Researcher: The target is the cyanophage baseplate Pam3 plug gp18 domain-containing protein, and the binder is a nanobody.

Target sequence: MALLEIPLRAEPSQALSLVLGGQDVTLRLFTRDMDDRPRLYCDLMASGVWVWRGRLCHNGQGLKLYDYLPFEGDLVFVDMQADADPQWSGLGDRWRLVWGTDADWAALLADKEEA

Starting nanobody: QLQLVESGGGLVQAGGSLRLSCTASGFSIVMGWFRQGPGKEREFVASISADGVITYYADSVKGRFTISRDNAKNTLYLQMNSLKSEDTAVYYCAARKSFRLVGFADEAKYGYWGKGTRVTVSS

Here is the predicted structure of the unmutated complex.
Amino acid sequence: MALLEIPLRAEPSQALSLVLGGQDVTLRLFTRDMDDRPRLYCDLMASGVWVWRGRLCHNGQGLKLYDYLPFEGDLVFVDMQADADPQWSGLGDRWRLVWGTDADWAALLADKEEA
Amino acid sequence: QLQLVESGGGLVQAGGSLRLSCTASGFSIVMGWFRQGPGKEREFVASISADGVITYYADSVKGRFTISRDNAKNTLYLQMNSLKSEDTAVYYCAARKSFRLVGFADEAKYGYWGKGTRVTVSS
Repeated sequence: MALLEIPLRAEPSQALSLVLGGQDVTLRLFTRDMDDRPRLYCDLMASGVWVWRGRLCHNGQGLKLYDYLPFEGDLVFVDMQADADPQWSGLGDRWRLVWGTDADWAALLADKEEA
Repeated sequence: QLQLVESGGGLVQAGGSLRLSCTASGFSIVMGWFRQGPGKEREFVASISADGVITYYADSVKGRFTISRDNAKNTLYLQMNSLKSEDTAVYYCAARKSFRLVGFADEAKYGYWGKGTRVTVSS
């Protein structure tokens, strides 16, 4: 298992360029006020094409949503304290963004119930 | 069952250092340290993912404590530097039953616990 933590800053919007599994990735995070709370959204470009735009970031859920999208692996937000959706003010500390290959995520989820 | 055995506790003067160890009988995707001081509820200290990539610390110990693990030895460590009297507690090693990567600081997410090792920091 070889997960990678994406270094984030506690800012309402940010963009990062990085290499994930040999893929050139541009990741954009941005905040919109929806109803009574800010919500965090994500755009991802991989290998020169936008794979998705405007993806709402939920905690513990892969951002890719669809296996056929042209991006190897998936990105998952991890709330270090509880199980709440990410807020920009806690990025990089309370909420970490983690990338893993499909094999990494499958191996993690295949943990047995054997006791 | 996953079994956890702590060691390395003792008496140390303020400003000193100790290293705690926790030997595990098996694998867990998230392990951590909790502590319970005299008359207090048990509180989170630090946690680490199986590959060592994700670590998290309580604000009260950031910069002074370092969590690590050696998977070849199934051992979790807590290096405690610049110790204060407030660090006096029984320190517990803890591990997950589940494989979800959330709530590293959430005591309720940990299903396996050691018996604890006592750390006393004297002034």

How does this design sit on the target?

Modeller: Its third hypervariable loop, CDR3, runs along the target's Val78 to Asp83. Numbering is sequential along each chain, with no antibody scheme. Binder Gly103, Phe104 and Ala105 hydrogen-bond to the target backbone, Leu101 and Phe104 cover hydrophobic side chains, and Arg100 pairs with target Asp83. In and beside CDR2, binder Asp51, Ile54, Thr55 and Tyr56 extend the interface. These structures, like every gain, loss or neutral effect that follows, are computed estimates rather than measurements.

Researcher: Can you tell me whether p.Phe99Leu weakens or strengthens the binder's grip?

Modeller: Neither, the predicted grip is essentially unchanged, so the start remains the running best. In CDR3, phenylalanine rests against target Asp111, whereas leucine meets Lys112. Neither hydrophobic side chain seems to have an advantage beside this charged stretch.

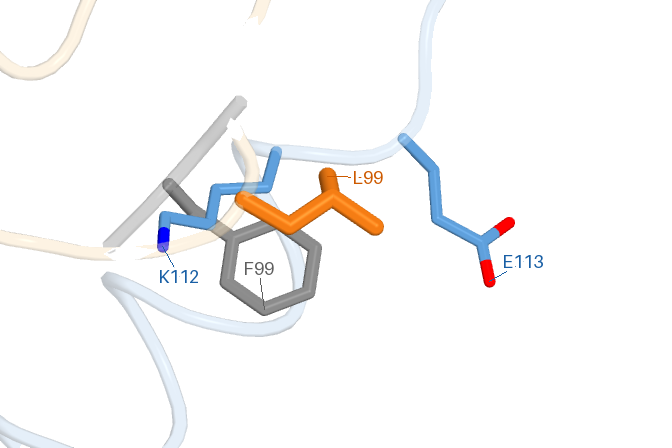
Binder p.Phe99Leu near target Lys112 and Glu113, with the old binder overlaid on the new pose, the old side chain gray, the new one orange and target residues blue. Only one of the repeated predictions is pictured each time, with dashes for its possible hydrogen bonds; only those that persist from model to model count as bonds in the text.

Researcher: Does p.Tyr56Phe cost us anything in binding?

Modeller: Yes, predicted binding falls. The tyrosine lies against target Met80 and Gln81 and hydrogen-bonds to Gln81. Phenylalanine keeps the ring without the hydroxyl, which suggests that the polar group matters, though the variant cannot be placed reliably on the target.

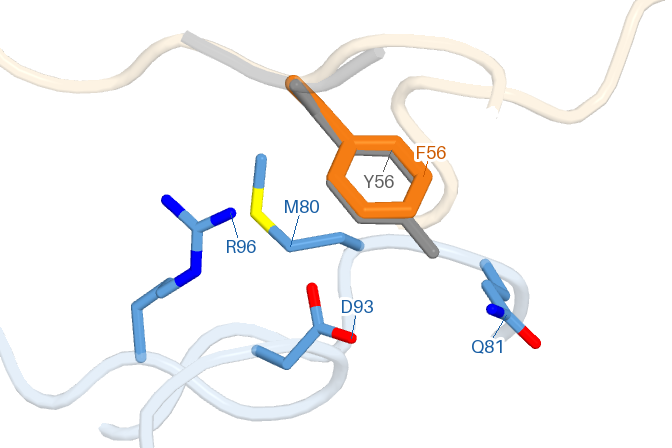
Binder p.Tyr56Phe with target Met80, Gln81, Asp93 and Arg96.

Researcher: Could p.Asp51Leu give the binder a tighter hold?

Modeller: No, a looser hold is predicted. This CDR2 aspartate hydrogen-bonds to the backbone of target Leu3. A leucine side chain cannot accept such a bond, a plausible cause, although the new pose is too uncertain to read.

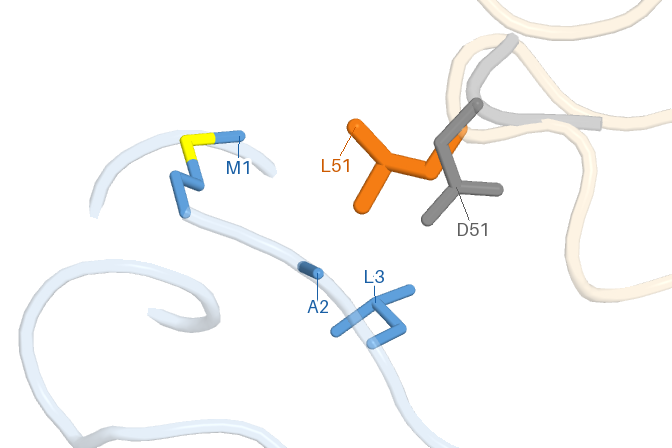
Binder p.Asp51Leu with target Met1, Ala2 and Leu3.

Researcher: Characterise the effect of p.Tyr56His on binding.

Modeller: Very unfavourable: predicted binding suffers badly, and no dependable pose emerges. Histidine can form hydrogen bonds, but it is shorter and more polar than tyrosine. It probably cannot both cover target Met80 and reproduce the bond to Gln81.

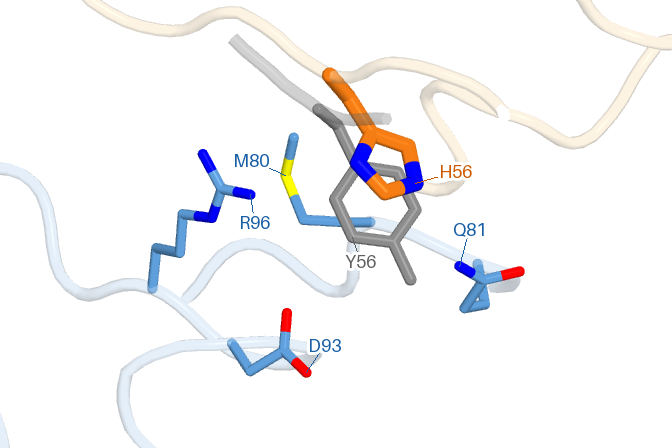
Binder p.Tyr56His with target Met80, Gln81, Asp93 and Arg96.

Researcher: Does p.Arg100Asn weaken or strengthen the grip?

Modeller: Neither, the modelled grip is about the same. Arginine forms a salt bridge from CDR3 to target Asp83, while the shorter, neutral asparagine finds no lasting partner. The bridge apparently adds little, as often happens when water competes for the charges.

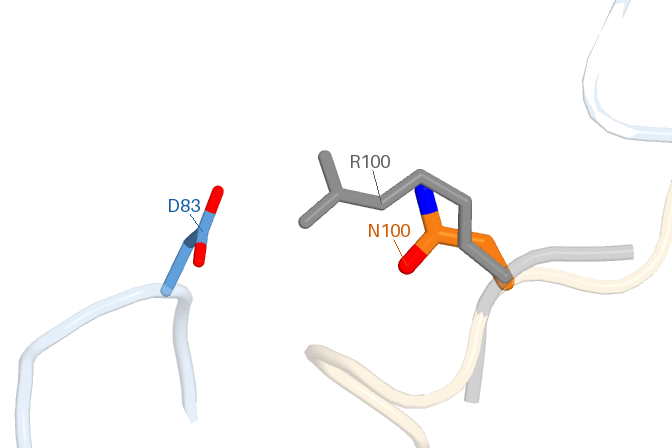
Binder p.Arg100Asn with target Asp83.

Researcher: Is there a cost to p.Thr55Val?

Modeller: No cost; binding is predicted to hold. This CDR2 residue bonds to target Arg96 through its backbone, and valine does likewise, so the threonine hydroxyl looks dispensable. Binder Phe27 also picks up contact with target Asp111, without evident benefit.

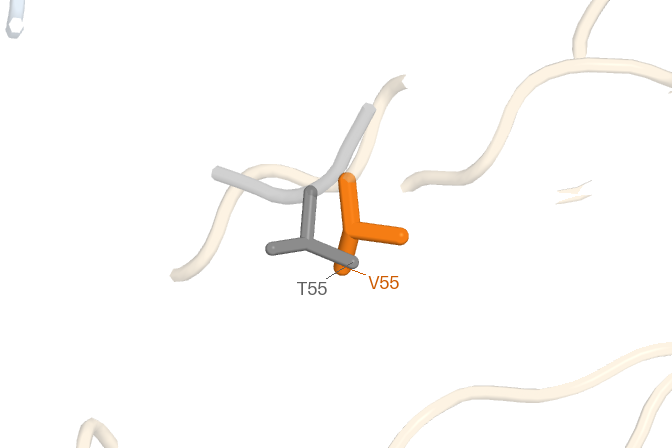
Binder p.Thr55Val, with no target residue near enough to draw.

Researcher: Could p.Lys97Ser tighten the hold?

Modeller: No, the computed hold stays similar. Although this position is in CDR3, neither lysine nor serine engages the target consistently, which may explain the tolerance. The starting design is still the running best.

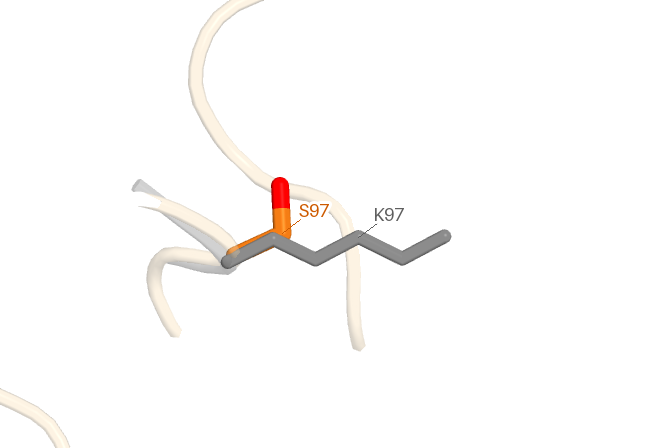
Binder p.Lys97Ser, with no target residue close enough to show.

Researcher: Characterise the effect of p.Phe104Asn.

Modeller: Strongly unfavourable: predicted binding drops sharply. The phenylalanine ring covers target Val78 and Met80 while its backbone bonds to that of Met80. The variant has no trustworthy pose, but a small polar amide is likely a poor cover for this hydrophobic patch.

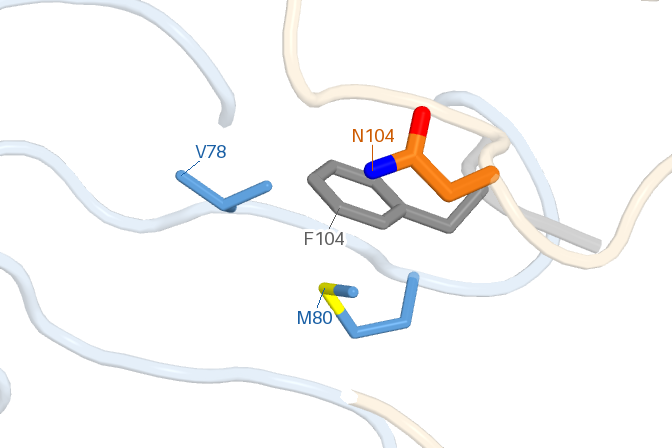
Binder p.Phe104Asn with target Val78 and Met80.

Researcher: Would p.Phe99Arg weaken or strengthen the grip?

Modeller: It strengthens the predicted grip, and this variant becomes the running best. Arginine keeps the contact that phenylalanine makes with target Asp111 and adds a salt bridge to it. Since leucine brings no gain here, positive charge near the target's acidic tail is the likely advantage.

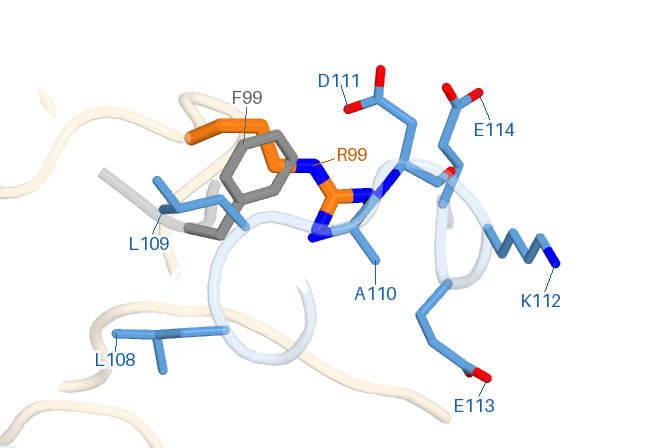
Binder p.Phe99Arg with target Leu108 through Glu114, including Asp111.

Researcher: With binder Arg99 carried forward, does p.Phe104Asp cost us anything?

Modeller: Yes, a large loss of binding is predicted, and the pose is unresolved. Aspartate replaces the ring on target Val78 and Met80 with a charge that is costly to bury. Together with the asparagine result, this points to a need for hydrophobic bulk.

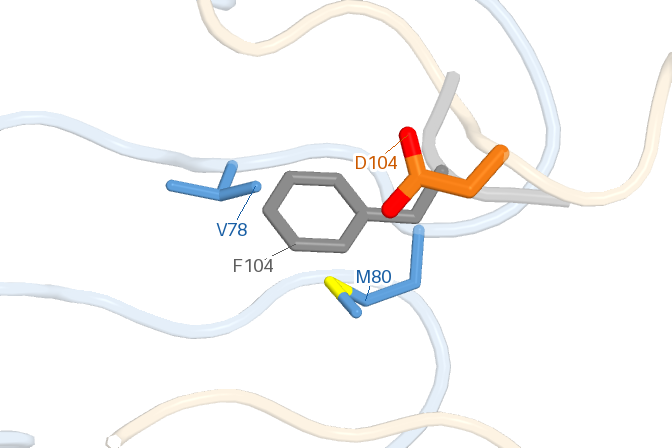
Binder p.Phe104Asp with target Val78 and Met80.

Researcher: Could p.Ile54Leu give a tighter hold?

Modeller: Yes, a much tighter hold is predicted, and the substitution joins Arg99 in the running best. Isoleucine reaches from CDR2 to target Met80 and Val98. Leucine keeps both and adds target Glu5, Val78 and Arg96. The two side chains are the same size, but leucine branches farther from the backbone, which probably fits it better against the target's strands. Elsewhere, binder Asp51 shifts its packing from target Leu3 to Ala2, and binder Leu101 loses touch with target Trp105.

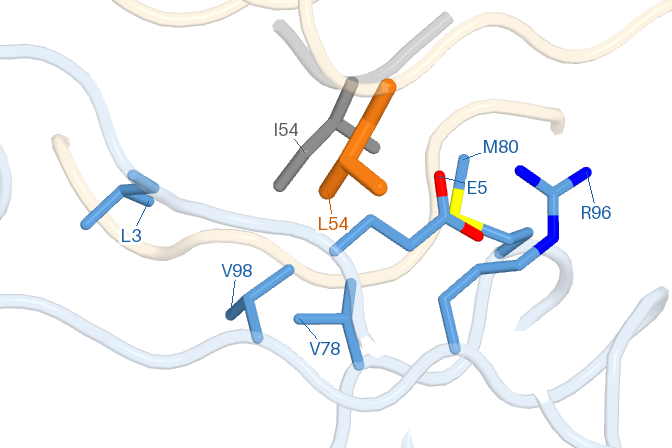
Binder p.Ile54Leu with target Leu3, Glu5, Val78, Met80, Arg96 and Val98.

Researcher: Characterise the effect of p.Arg99Phe on this background.

Modeller: Unfavourable: modelled binding suffers. Arginine lies against target Asp111, though their salt bridge is no longer evident in the running best. The restored phenylalanine meets target Lys112 instead. The preference for arginine thus persists, perhaps through general attraction to the acidic tail.

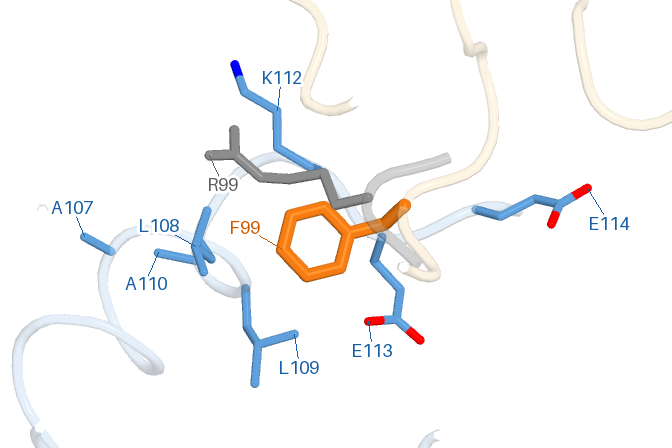
Binder p.Arg99Phe with target Ala107 through Ala110 and Lys112 through Glu114.

Researcher: Can you tell me whether p.Val102Gly weakens or strengthens the grip?

Modeller: Neither, the predicted grip hardly moves, so valine stays. In CDR3, valine leans on target Asp83, whereas glycine only grazes Val78, Asp79 and Ala82. Target Asp83 swaps its salt bridge from binder Arg100 to binder Lys109, and binder Leu101 gains contact with target Leu108. These adjustments may offset the missing side chain.

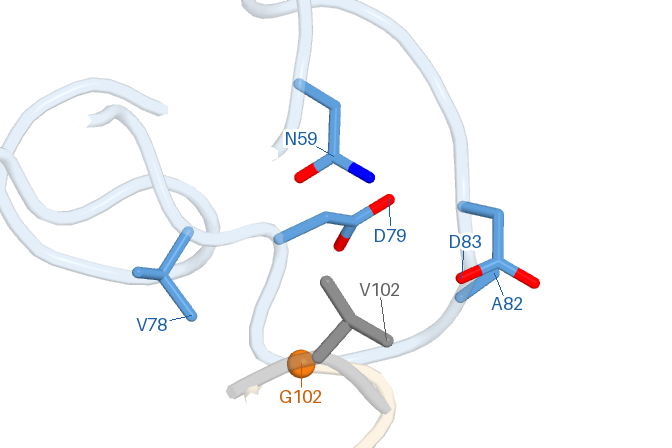
Binder p.Val102Gly with target Asn59, Val78, Asp79, Ala82 and Asp83.

Researcher: Does p.Val53Phe cost us any binding?

Modeller: Yes, computed binding declines. This CDR2 valine sits against target Leu3 and Glu5, while phenylalanine contacts Leu3 and Val98. Binder Asp51 also loses its contact with target Ala2 and its hydrogen bond to the Leu3 backbone. The larger ring may be pushing the loop away from the target's N-terminus.

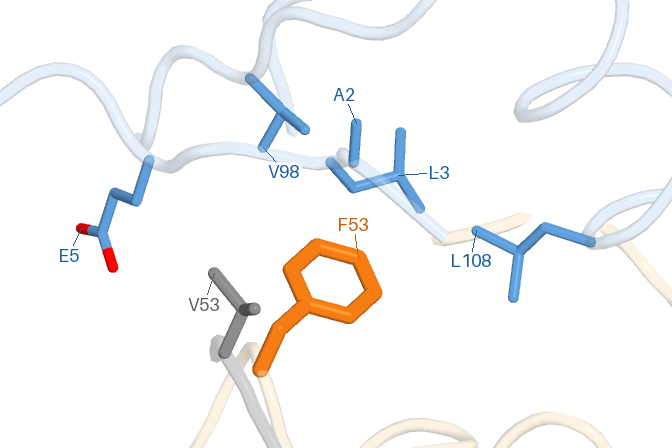
Binder p.Val53Phe with target Ala2, Leu3, Glu5, Val98 and Leu108.

Researcher: Could p.Arg99Leu tighten the hold?

Modeller: No, the expected hold is looser. Like phenylalanine, leucine trades arginine's contact with target Asp111 for one with Lys112, and binder Asp51 also parts from target Ala2. Both hydrophobic options trail arginine, consistent with a useful positive charge here.

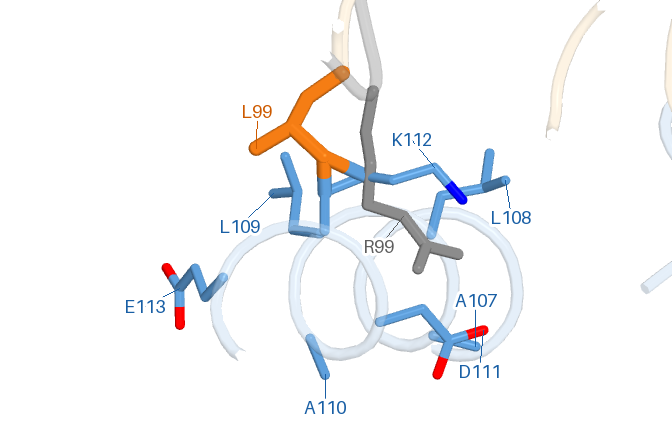
Binder p.Arg99Leu with target Ala107 through Glu113.

Researcher: How would you characterise p.Gly103Thr?

Modeller: Unfavourable: predicted binding suffers. Threonine preserves glycine's backbone bonds to target Asp79 and Ala82 and adds packing against Ala82 and Asp83, while binder Val102 loses its contact with Asp83. The contacts alone do not explain the decline. A branched side chain may strain a CDR3 conformation that glycine adopts easily.

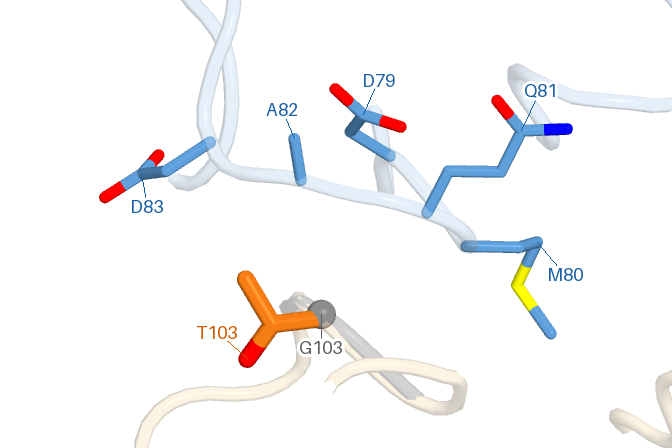
Binder p.Gly103Thr with target Asp79 through Asp83.

Researcher: Does p.Arg96Gln, in the binder, weaken or strengthen the grip?

Modeller: It strengthens the predicted grip and is carried forward. Neither arginine nor glutamine keeps a contact with the target from this spot near the start of CDR3. Binder Leu101 regains target Trp105, while binder Arg99 loses its packing on target Asp111. The effect may be indirect, through the way the loop settles, but the contacts leave the cause open.

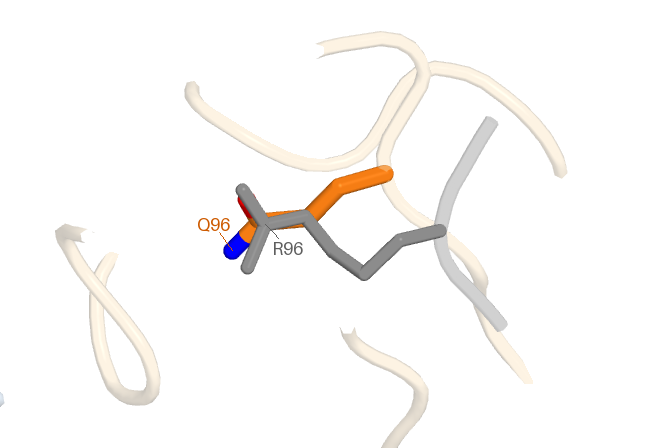
Binder p.Arg96Gln, with no target residue near enough to draw.

Researcher: Which design is best overall?

Modeller: The one combining p.Ile54Leu, p.Arg96Gln and p.Phe99Arg. Its predicted binding is far better than that of the start, and its interface is modelled with confidence.

Final nanobody: QLQLVESGGGLVQAGGSLRLSCTASGFSIVMGWFRQGPGKEREFVASISADGVLTYYADSVKGRFTISRDNAKNTLYLQMNSLKSEDTAVYYCAAQKSRRLVGFADEAKYGYWGKGTRVTVSS

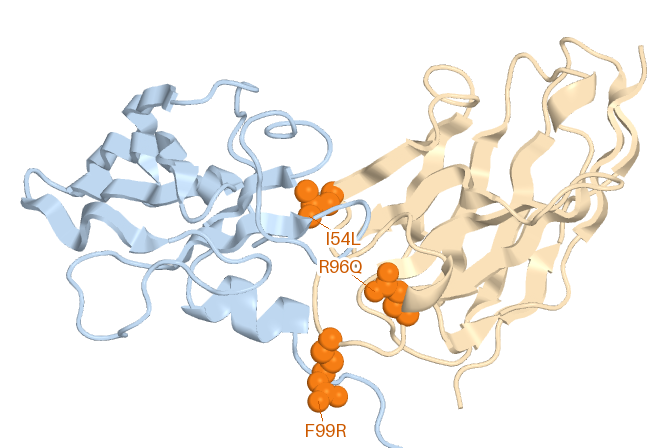
The whole final complex, with the target pale blue, the binder pale orange and the side chains that differ from the start as orange spheres.

Researcher: What does this target want from a binder?

Modeller: The predictions favour well-fitted hydrophobic cover over target Val78, Met80 and Val98. That means leucine over isoleucine at binder position 54 and phenylalanine at 104, with binder Leu101 reaching the target's helix at Trp105. Alongside, binder residues 103 to 105 pair with the target backbone, and glycine is preferred to threonine at 103.

Around that core, they favour binder Tyr56 for its ring and its bond to target Gln81, and binder Asp51 with a compact Val53 at the target's N-terminus. In the binder, arginine does better than phenylalanine or leucine at 99, and glutamine better than arginine at 96, although neither holds a steady target contact in the final model. Binder positions 55, 97, 100 and 102 each tolerate the one substitution tried.

The heaviest predicted penalties come from a small polar or charged residue at binder position 104 and histidine at 56. The predictions also argue against removing the hydroxyl at 56, putting leucine at 51 or placing a bulky ring at 53.